Edits to a nanobody against an ArnR1-like winged helix-turn-helix protein

Target, an ArnR1-like winged helix-turn-helix domain-containing protein from Nitrososphaeria: MDKRNRFEIVADILTVLEREGAMYKTQIANKCNLDTRMLGRYIDMLLDARLITHDPDQPRAFIITDEGRRYLILYRRIKQMLSDYEFNLH

Starting binder, a nanobody (VHH): QVQLQESGGGLVQAGGSLRLSCAASGNILRIAVMGWYRQAPGKERELVASITFDGRTGYADSVKGRFTISRDNAKNTVYLQMNSLKPEDTAVYYCAALTFEGVLSGRPRSDAYDYWGQGTQVTVSS

Predicted structure:
């Protein structure tokens, strides 16, 4: 059973694309330990949010966008900030 | 953006229960915190409960032990279970969302949510 929440899965997918460049859906599924149905849902979400796009040279492959790279930076900072403090402390 | 739609409000007798729902849609991957605020007539809007993207919860002292916030990630929906309701819980309840950018901006979390629902009325009769 996959114990990752959706935000961890999104970050995993974007990290793989940032590191590896353009990848096909099956390659992403393997690297991120996702079944095909789950991955399809995440790809749709990431395309809608413009965090990934189709590679212009390989239209069936996906690449991370500049927005996706910025998302990773924000995600990592927020995760660290929340890890360092109790959220409900003001 | 992000759209938030509340439901579940209504009239209930003191001691009763209600469950509020807030469905989120749009660019939800940037939402760091979802929360419930309430505003009674003539009073300032106040934070009731919050839940972070990684599942941490927080509550106002006035509702601790009576209210529970939860989230269904598959439905992108946040719930507020309100038990042991009192007349002083009467208010318009608003769902709100704070983005990753909003958290990092340094604004006070209690007042500075980026997106708001239209509100749902909760009325508790004595």
């Amino acid at each position: 059973m996959d114990k990752r929440n959706r935000f961890e899965i999104v970050a995993d997918i974007l990290t793989v694309l940032e590191r590896e460049g353009a990848m096909y859906k099956t390659q992403i599924a393997n690297k991120c330990n996702l079944d095909t149905r789950m991955l399809g849902r995440y790809i749709d979400m990431l395309l809608d949010a413009r965090l990934i796009t189709h590679d212009p040279d390989q239209p069936r492959a996906f690449i991370i966008t500049d927005e996706g790279r910025r998302y990773l930076i924000l995600y990592r900072r927020i995760k660290q900030m929340l890890s360092d403090y109790e959220f409900n402390l003001h | 953006q992000v759209q938030l739609q509340e439901s579940g409000g209504g009239l209930v007798q003191a001691g009763g229960s209600l469950r509020l729902s807030c469905a989120a849609s749009g660019n939800i991957l940037r939402i760091a915190v979802m929360g419930w605020y309430r505003q009674a007539p003539g009073k300032e809007r106040e934070l009731v409960a919050s839940i972070t993207f990684d599942g941490r919860t927080g509550y106002a002292d006035s509702v601790k032990g009576r209210f529970t916030i939860s989230r269904d990630n598959a439905k992108n929906t946040v719930y507020l279970q309100m038990n042991s309701l009192k007349p002083e819980d009467t208010a318009v309840y608003y769902c709100a969302a704070l983005t990753f950018e909003g958290v990092l901006s340094g604004r006070p979390r209690s007042d500075a949510y980026d997106y708001w629902g239209q509100g749902t009325q909760v009325t508790v009769s004595s």

The site is a largely helical surface of the target, with an adjoining loop near its C-terminus. The binder's CDR1 lies against target M45 and Y71, while CDR2 and CDR3 cover target F7, the helical stretch from Y71 to L82, and the loop around F87 and H90. Residues are numbered sequentially along each chain, without an antibody scheme. All structures and binding outcomes here are computational predictions, and none comes from an assay. Every edit is to the binder, and each mutant is compared with the current lead, initially the starting design.

The predicted outcome of R56F for engagement of the target is no change. The CDR2 arginine rests on target L82 and hydrogen-bonds to its backbone, whereas phenylalanine keeps no lasting contact. Those interactions therefore seem dispensable here. The starting design remains the lead.

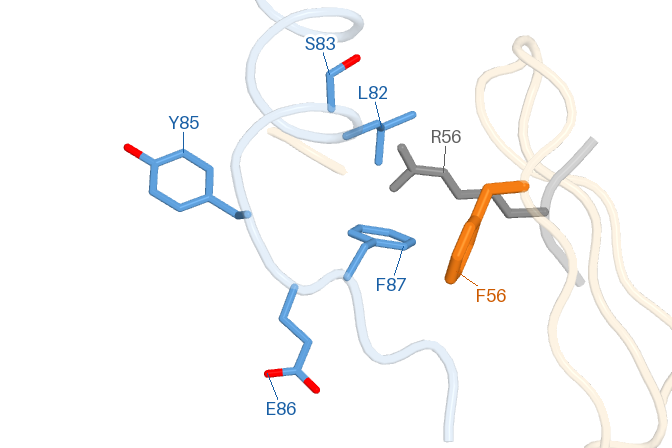
R56F near target L82, S83 and F87, with the old side chain in gray, the new one in orange and target residues in blue. Here and below, any dashes link polar atoms that lie close in one sampled model; the text counts only contacts that most of the models share.

The outcome of L104V is a predicted loss of binding. The CDR3 leucine lies against target R77 and I78, and with valine the complex cannot be modelled reliably. Branching close to the backbone may suit this position poorly, though there are no new contacts to confirm it. The edit is dropped.

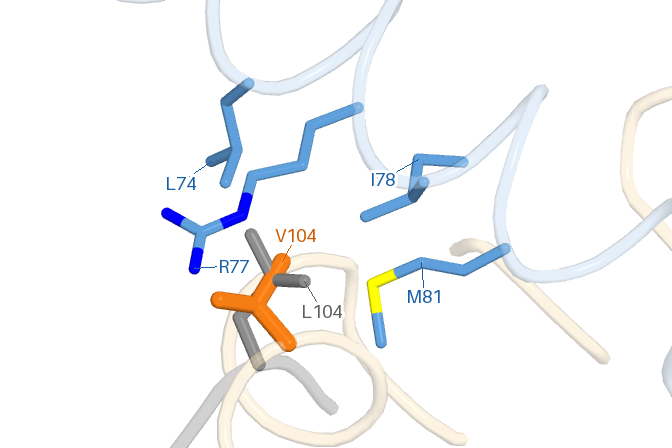
L104V beside target L74, R77 and I78.

Predicted binding after L29I+D54N+E101R deteriorates sharply. In the lead, binder L29 touches target M45 and Y71, binder D54 grazes target N5 and L82, and binder E101 meets target L74. The mutant has no dependable placement. Removing two negative charges and adding a positive one may be unfavorable near target R77 and K79, but the edits cannot be separated, and none is kept.

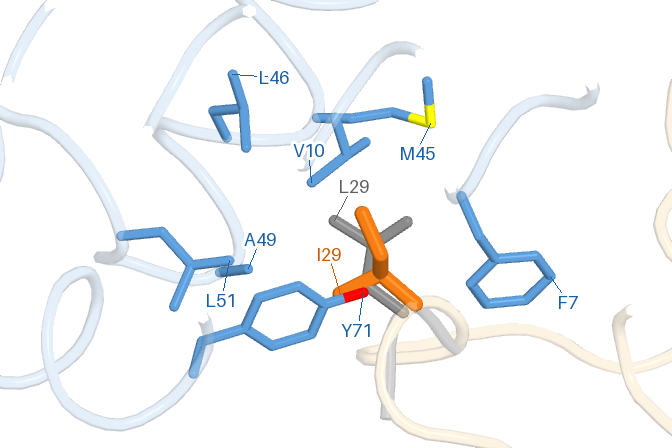
L29I near target V10, M45 and Y71, with the mutant laid onto the lead's pose.

What L29I+R30F+L104D produces in the model is tighter binding. Binder I29 retains leucine's contacts with target M45 and Y71, including the backbone hydrogen bond to Y71, and also reaches R6, F7 and V10. Binder F30 extends the arginine's contact with target Y71 to A49 and L51, a nonpolar patch suited to an aromatic ring. Binder D104 turns packing against target R77 into a salt bridge and touches L74 and I78, while binder F53 loses contact with I78. Better nonpolar fit and charge pairing plausibly both contribute, although no edit is isolated. This mutant becomes the current lead.

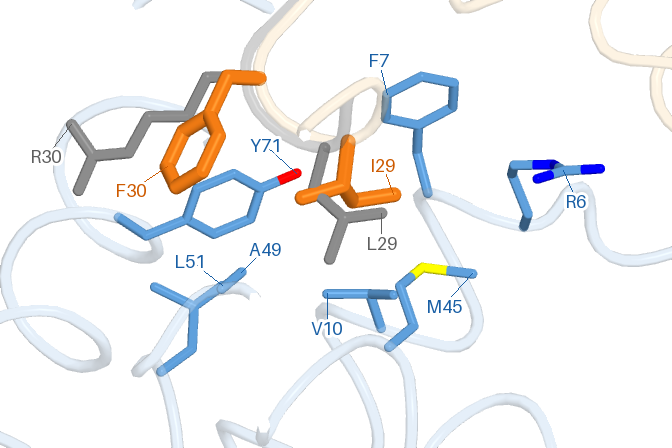
L29I+R30F among target F7, V10, M45, A49, L51 and Y71.

With F100Y, the binder is predicted to hold the target far less firmly. The CDR3 phenylalanine sits among target F7, L74, Y75 and I78, and the tyrosine mutant finds no reliable pose. Since the only addition is a hydroxyl, this hydrophobic pocket probably lacks either room or a hydrogen-bond partner for it. F100 stays.

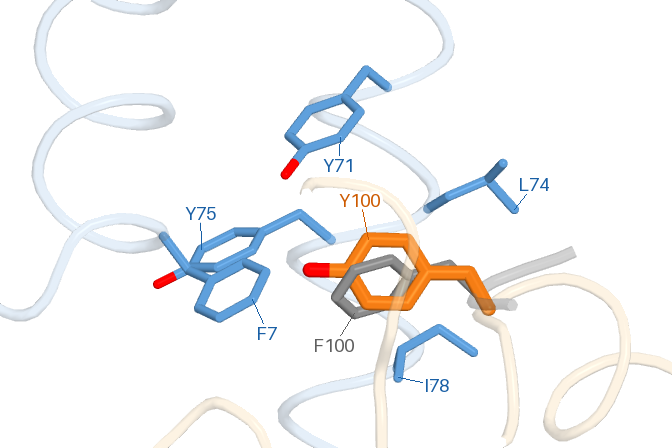
F100Y among target F7, Y71, L74, Y75 and I78.

The computed outcome of F53W+G58T+E101W for engagement of the target is a large loss. Binder F53 nestles against target F7, Y75, K79 and L82, while binder G58 and E101 only brush target L89 and L74, respectively. All three replacements add bulk, and no credible complex results. Crowding at 53 is one possible cause. The lead is unchanged.

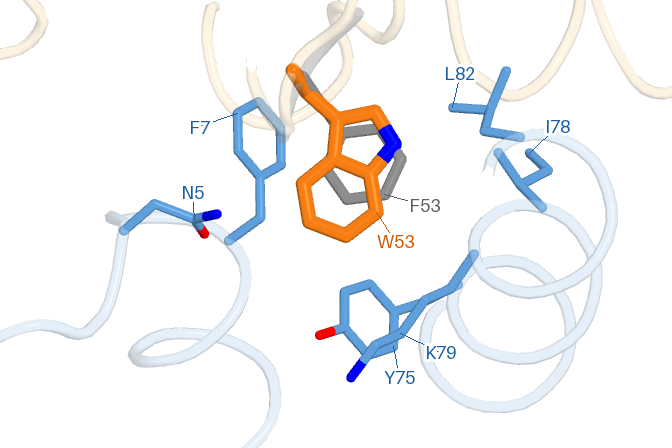
F53W beside target F7, Y75, K79 and L82.

The outcome of I29L+F30G+V103T is a steep fall in predicted binding, and the mutant cannot be placed with confidence. Glycine removes the ring that covers target A49, L51 and Y71, leucine undoes the isoleucine next to it, and threonine brings a hydroxyl to the CDR3 position touching target I78. Lost hydrophobic contact is a likely explanation. The edits are discarded.

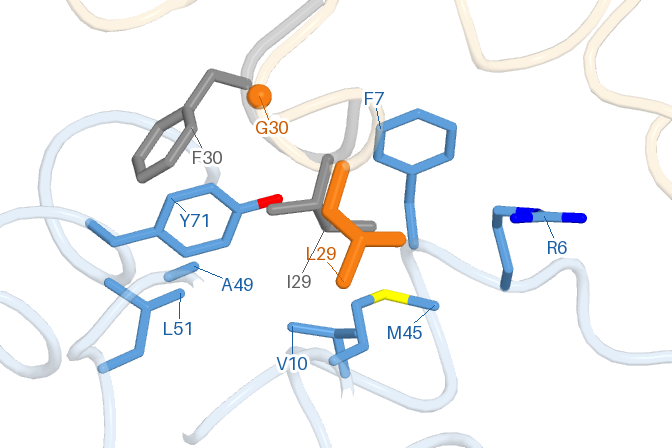
I29L+F30G near target M45, A49, L51 and Y71, with the mutant laid onto the lead's pose.

Modelled binding after F30H+F53E+G58D deteriorates greatly, leaving no trustworthy pose. Histidine is more polar than the ring it replaces on target A49 and L51, glutamate puts a charge against target F7, Y75 and L82, and aspartate adds another near target L89. Burying such groups on nonpolar surfaces is probably costly, even with target K79 nearby. None is carried forward.

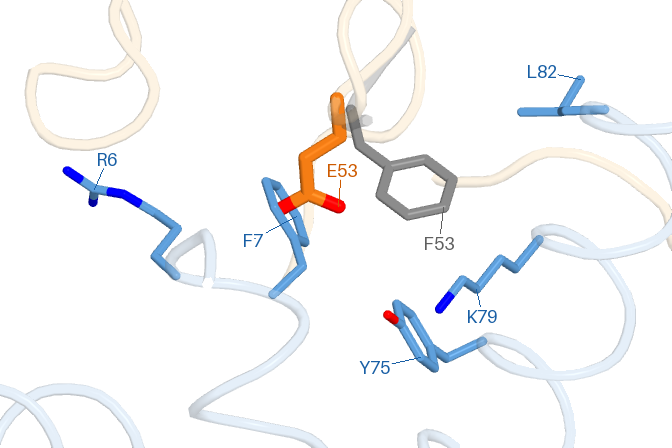
F53E near target F7, Y75, K79 and L82, with the mutant laid onto the lead's pose.

What V103L produces is tighter predicted binding. Valine touches only target I78, whereas the longer leucine spans I78 and M81, and binder R56 also settles against target L82. The gain belongs to this single edit and likely reflects fuller coverage of the helix's hydrophobic face. The mutant becomes the current lead.

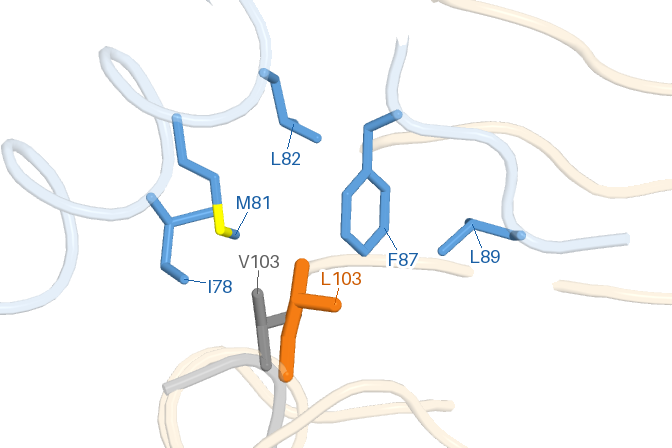
V103L beside target I78, M81 and L82.

With Y59M+F100L+D104S, the binder is expected to hold the target much less firmly, and its position is unresolved. Binder Y59 only skims target H90, but F100 fills the space among target F7, Y71, L74, Y75 and I78, and D104 pairs with target R77. Giving up both the ring and the charge could account for the loss. The lead stands.

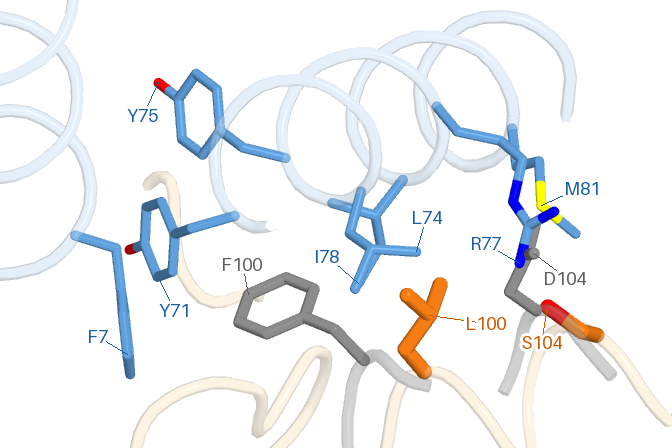
F100L+D104S near target F7, Y75, R77 and I78.

The predicted outcome of I29L+V33I+R107L for engagement of the target is a loss. Binder L29 keeps target V10, M45 and the backbone hydrogen bond to Y71, but no longer packs against R6, F7 or Y71. Binder I33 gives up valine's contact with target L89 and only grazes F87, while position 107 has no stable contact before or after. Binder F100 also leaves target Y71. The thinner packing suggests that isoleucine fits better at 29, though the edit at 33 may share the cost. The mutant is set aside.

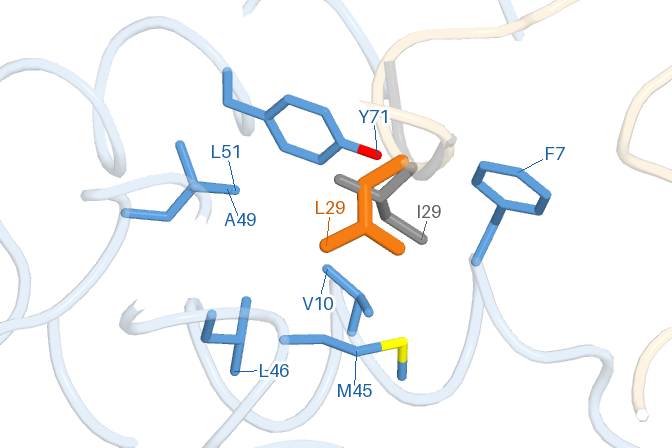
I29L among target F7, V10, M45 and Y71.

The outcome of S50D+R56V+D104K is a large predicted loss of binding, with no reliable complex. Lysine replaces the salt-bridge partner of target R77 with a like charge, which probably repels it. Valine removes the arginine that touches target L82 and hydrogen-bonds to S83, and aspartate adds charge at the edge of target L89 and H90. The lead is retained.

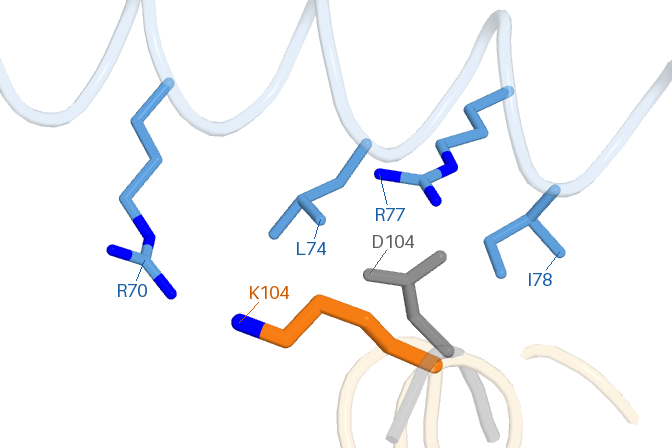
D104K near target L74, R77 and I78.

Computed binding after N27E+T52V+F100Q deteriorates severely, and the model yields no settled pose. Binder N27 lies at the fringe of target D48 and A49, where glutamate could meet repulsion, and binder T52 rests on target L82. Glutamine puts a polar amide in the pocket of binder F100, a plausible cause given the result with tyrosine. These edits are dropped.

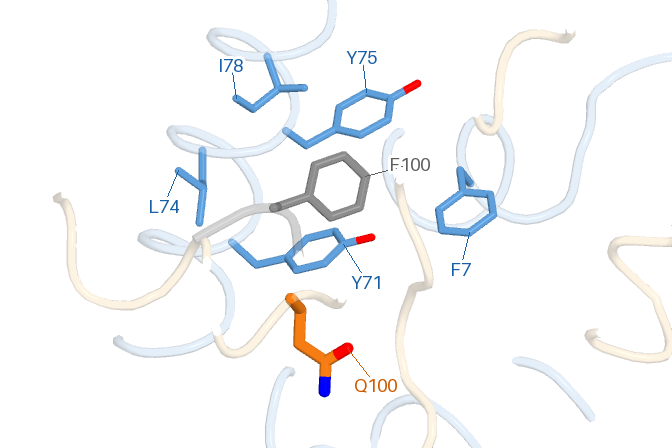
F100Q among target F7, Y71, Y75 and I78, with the mutant laid onto the lead's pose.

What I31M+S50M+D104V produces in the model is much weaker binding. Binder M31, like isoleucine, scarcely touches target F7. Binder M50 turns a marginal contact with target L89 into packing, and the backbone of binder F53 gains a hydrogen bond to target N5. Binder V104 lies against target L74, R77 and I78 but cannot form the salt bridge, which suggests that nonpolar contact is a poor substitute for it. The lead is unchanged.

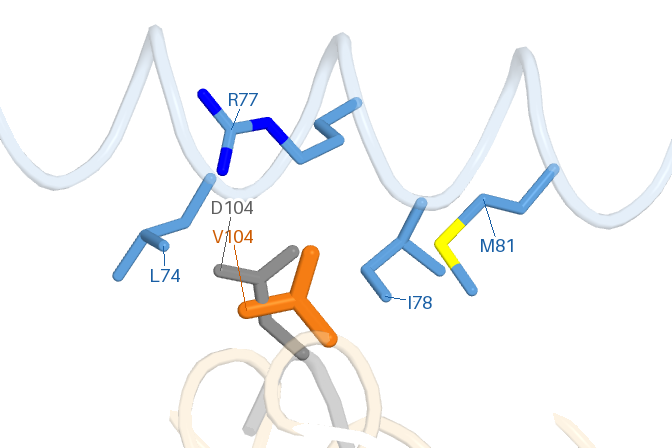
D104V beside target L74, R77 and I78.

With F53L+G58N+L103I, the binder is predicted to hold the target far less firmly. Binder L53 keeps target F7, Y75 and L82 and adds a backbone hydrogen bond to N5, but loses K79. Binder N58 lacks glycine's backbone hydrogen bond to target H90, while binder I103 still meets target I78 and M81. Elsewhere, binder Y113 gains target L89, but binder I29 loses target R6, F7 and V10. The binder may be seated differently, loosening CDR1. No edit is kept.

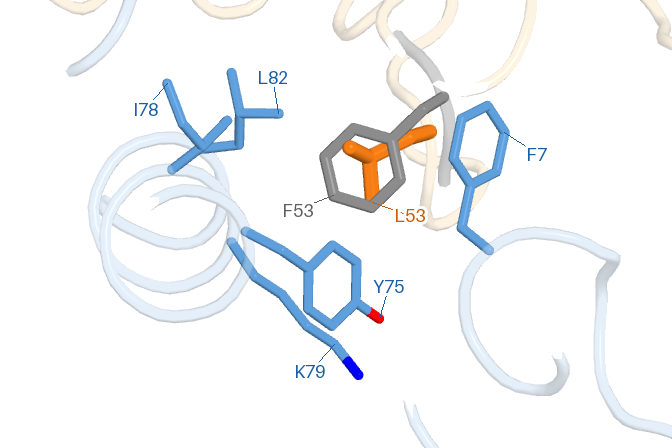
F53L beside target F7, Y75, K79 and L82.

The modelled outcome of I28M+I31V+T52W for engagement of the target is an improvement. Binder position 28 remains at the margin of target R6 and F7, and position 31 at the margin of F7. Where threonine touches only target L82, the broad ring of binder W52 covers L82, F87 and L89, linking the helix to the loop. Binder F53 regains target I78, while binder N73 loses its backbone hydrogen bond to target R6. The contacts point to tryptophan as the likeliest contributor, though it is not tested alone. This mutant becomes the current lead.

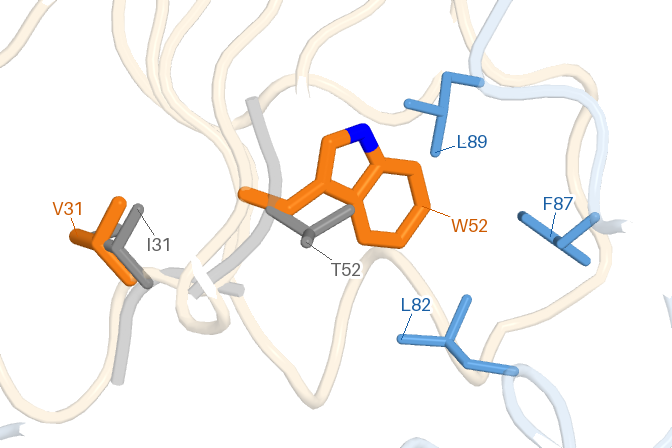
T52W+I31V, shown with target L82, F87 and L89.

The outcome of F30L+S50A+F100D is a major loss of predicted binding, and no convincing pose emerges. Binder S50 has no persistent contact to lose, but leucine removes the ring on target A49, L51 and Y71, and aspartate places a charge among target F7, Y71, Y75 and I78. Burial of that charge is a likely cause. The edits are rejected.

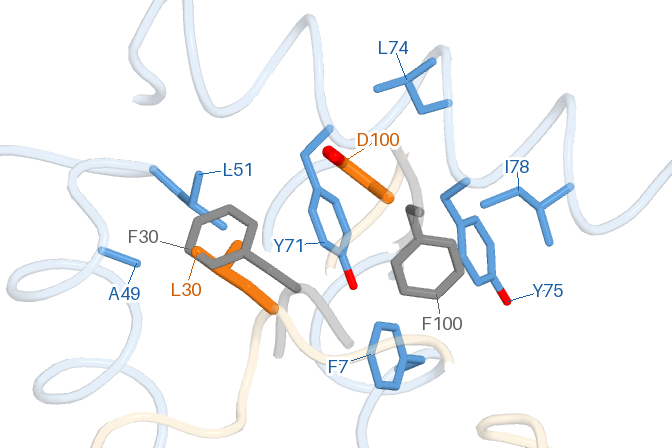
F100D+F30L near target F7, A49, L51, Y71, Y75 and I78.

The best design overall carries I28M+L29I+R30F+I31V+T52W+V103L+L104D. It is predicted to bind far better than the starting design, and its interface is modelled with confidence.

Final binder: QVQLQESGGGLVQAGGSLRLSCAASGNMIFVAVMGWYRQAPGKERELVASIWFDGRTGYADSVKGRFTISRDNAKNTVYLQMNSLKPEDTAVYYCAALTFEGLDSGRPRSDAYDYWGQGTQVTVSS

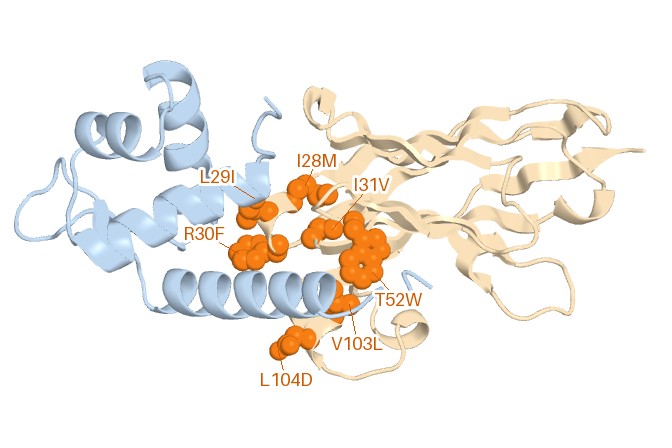
The final complex, with the target in pale blue, the binder in pale orange and side chains that differ from the start as orange spheres.

The predictions favor a binder that covers this target's hydrophobic surface with closely fitted side chains. At the center, they favor phenylalanine at binder 100 and 53, against target F7, Y75 and I78. In CDR1, they favor isoleucine at 29 on target F7, V10 and M45, and phenylalanine at 30 on target A49, L51 and Y71. Binder 52 suits a large aromatic spanning target L82, F87 and L89, binder 103 suits leucine on target I78, and binder 104 suits an aspartate paired with target R77. At the rim, binder N76 hydrogen-bonds to target R6 and binder R109 to the backbone of target N88 and L89, though neither is varied, while binder 56 appears more tolerant.

The predictions disfavor even an added hydroxyl at 100, and valine at 104. From combined edits, and so less certainly, they also disfavor replacing the phenylalanine at 30 or 53, adding polarity at 103, and removing or reversing the negative charge facing target R77.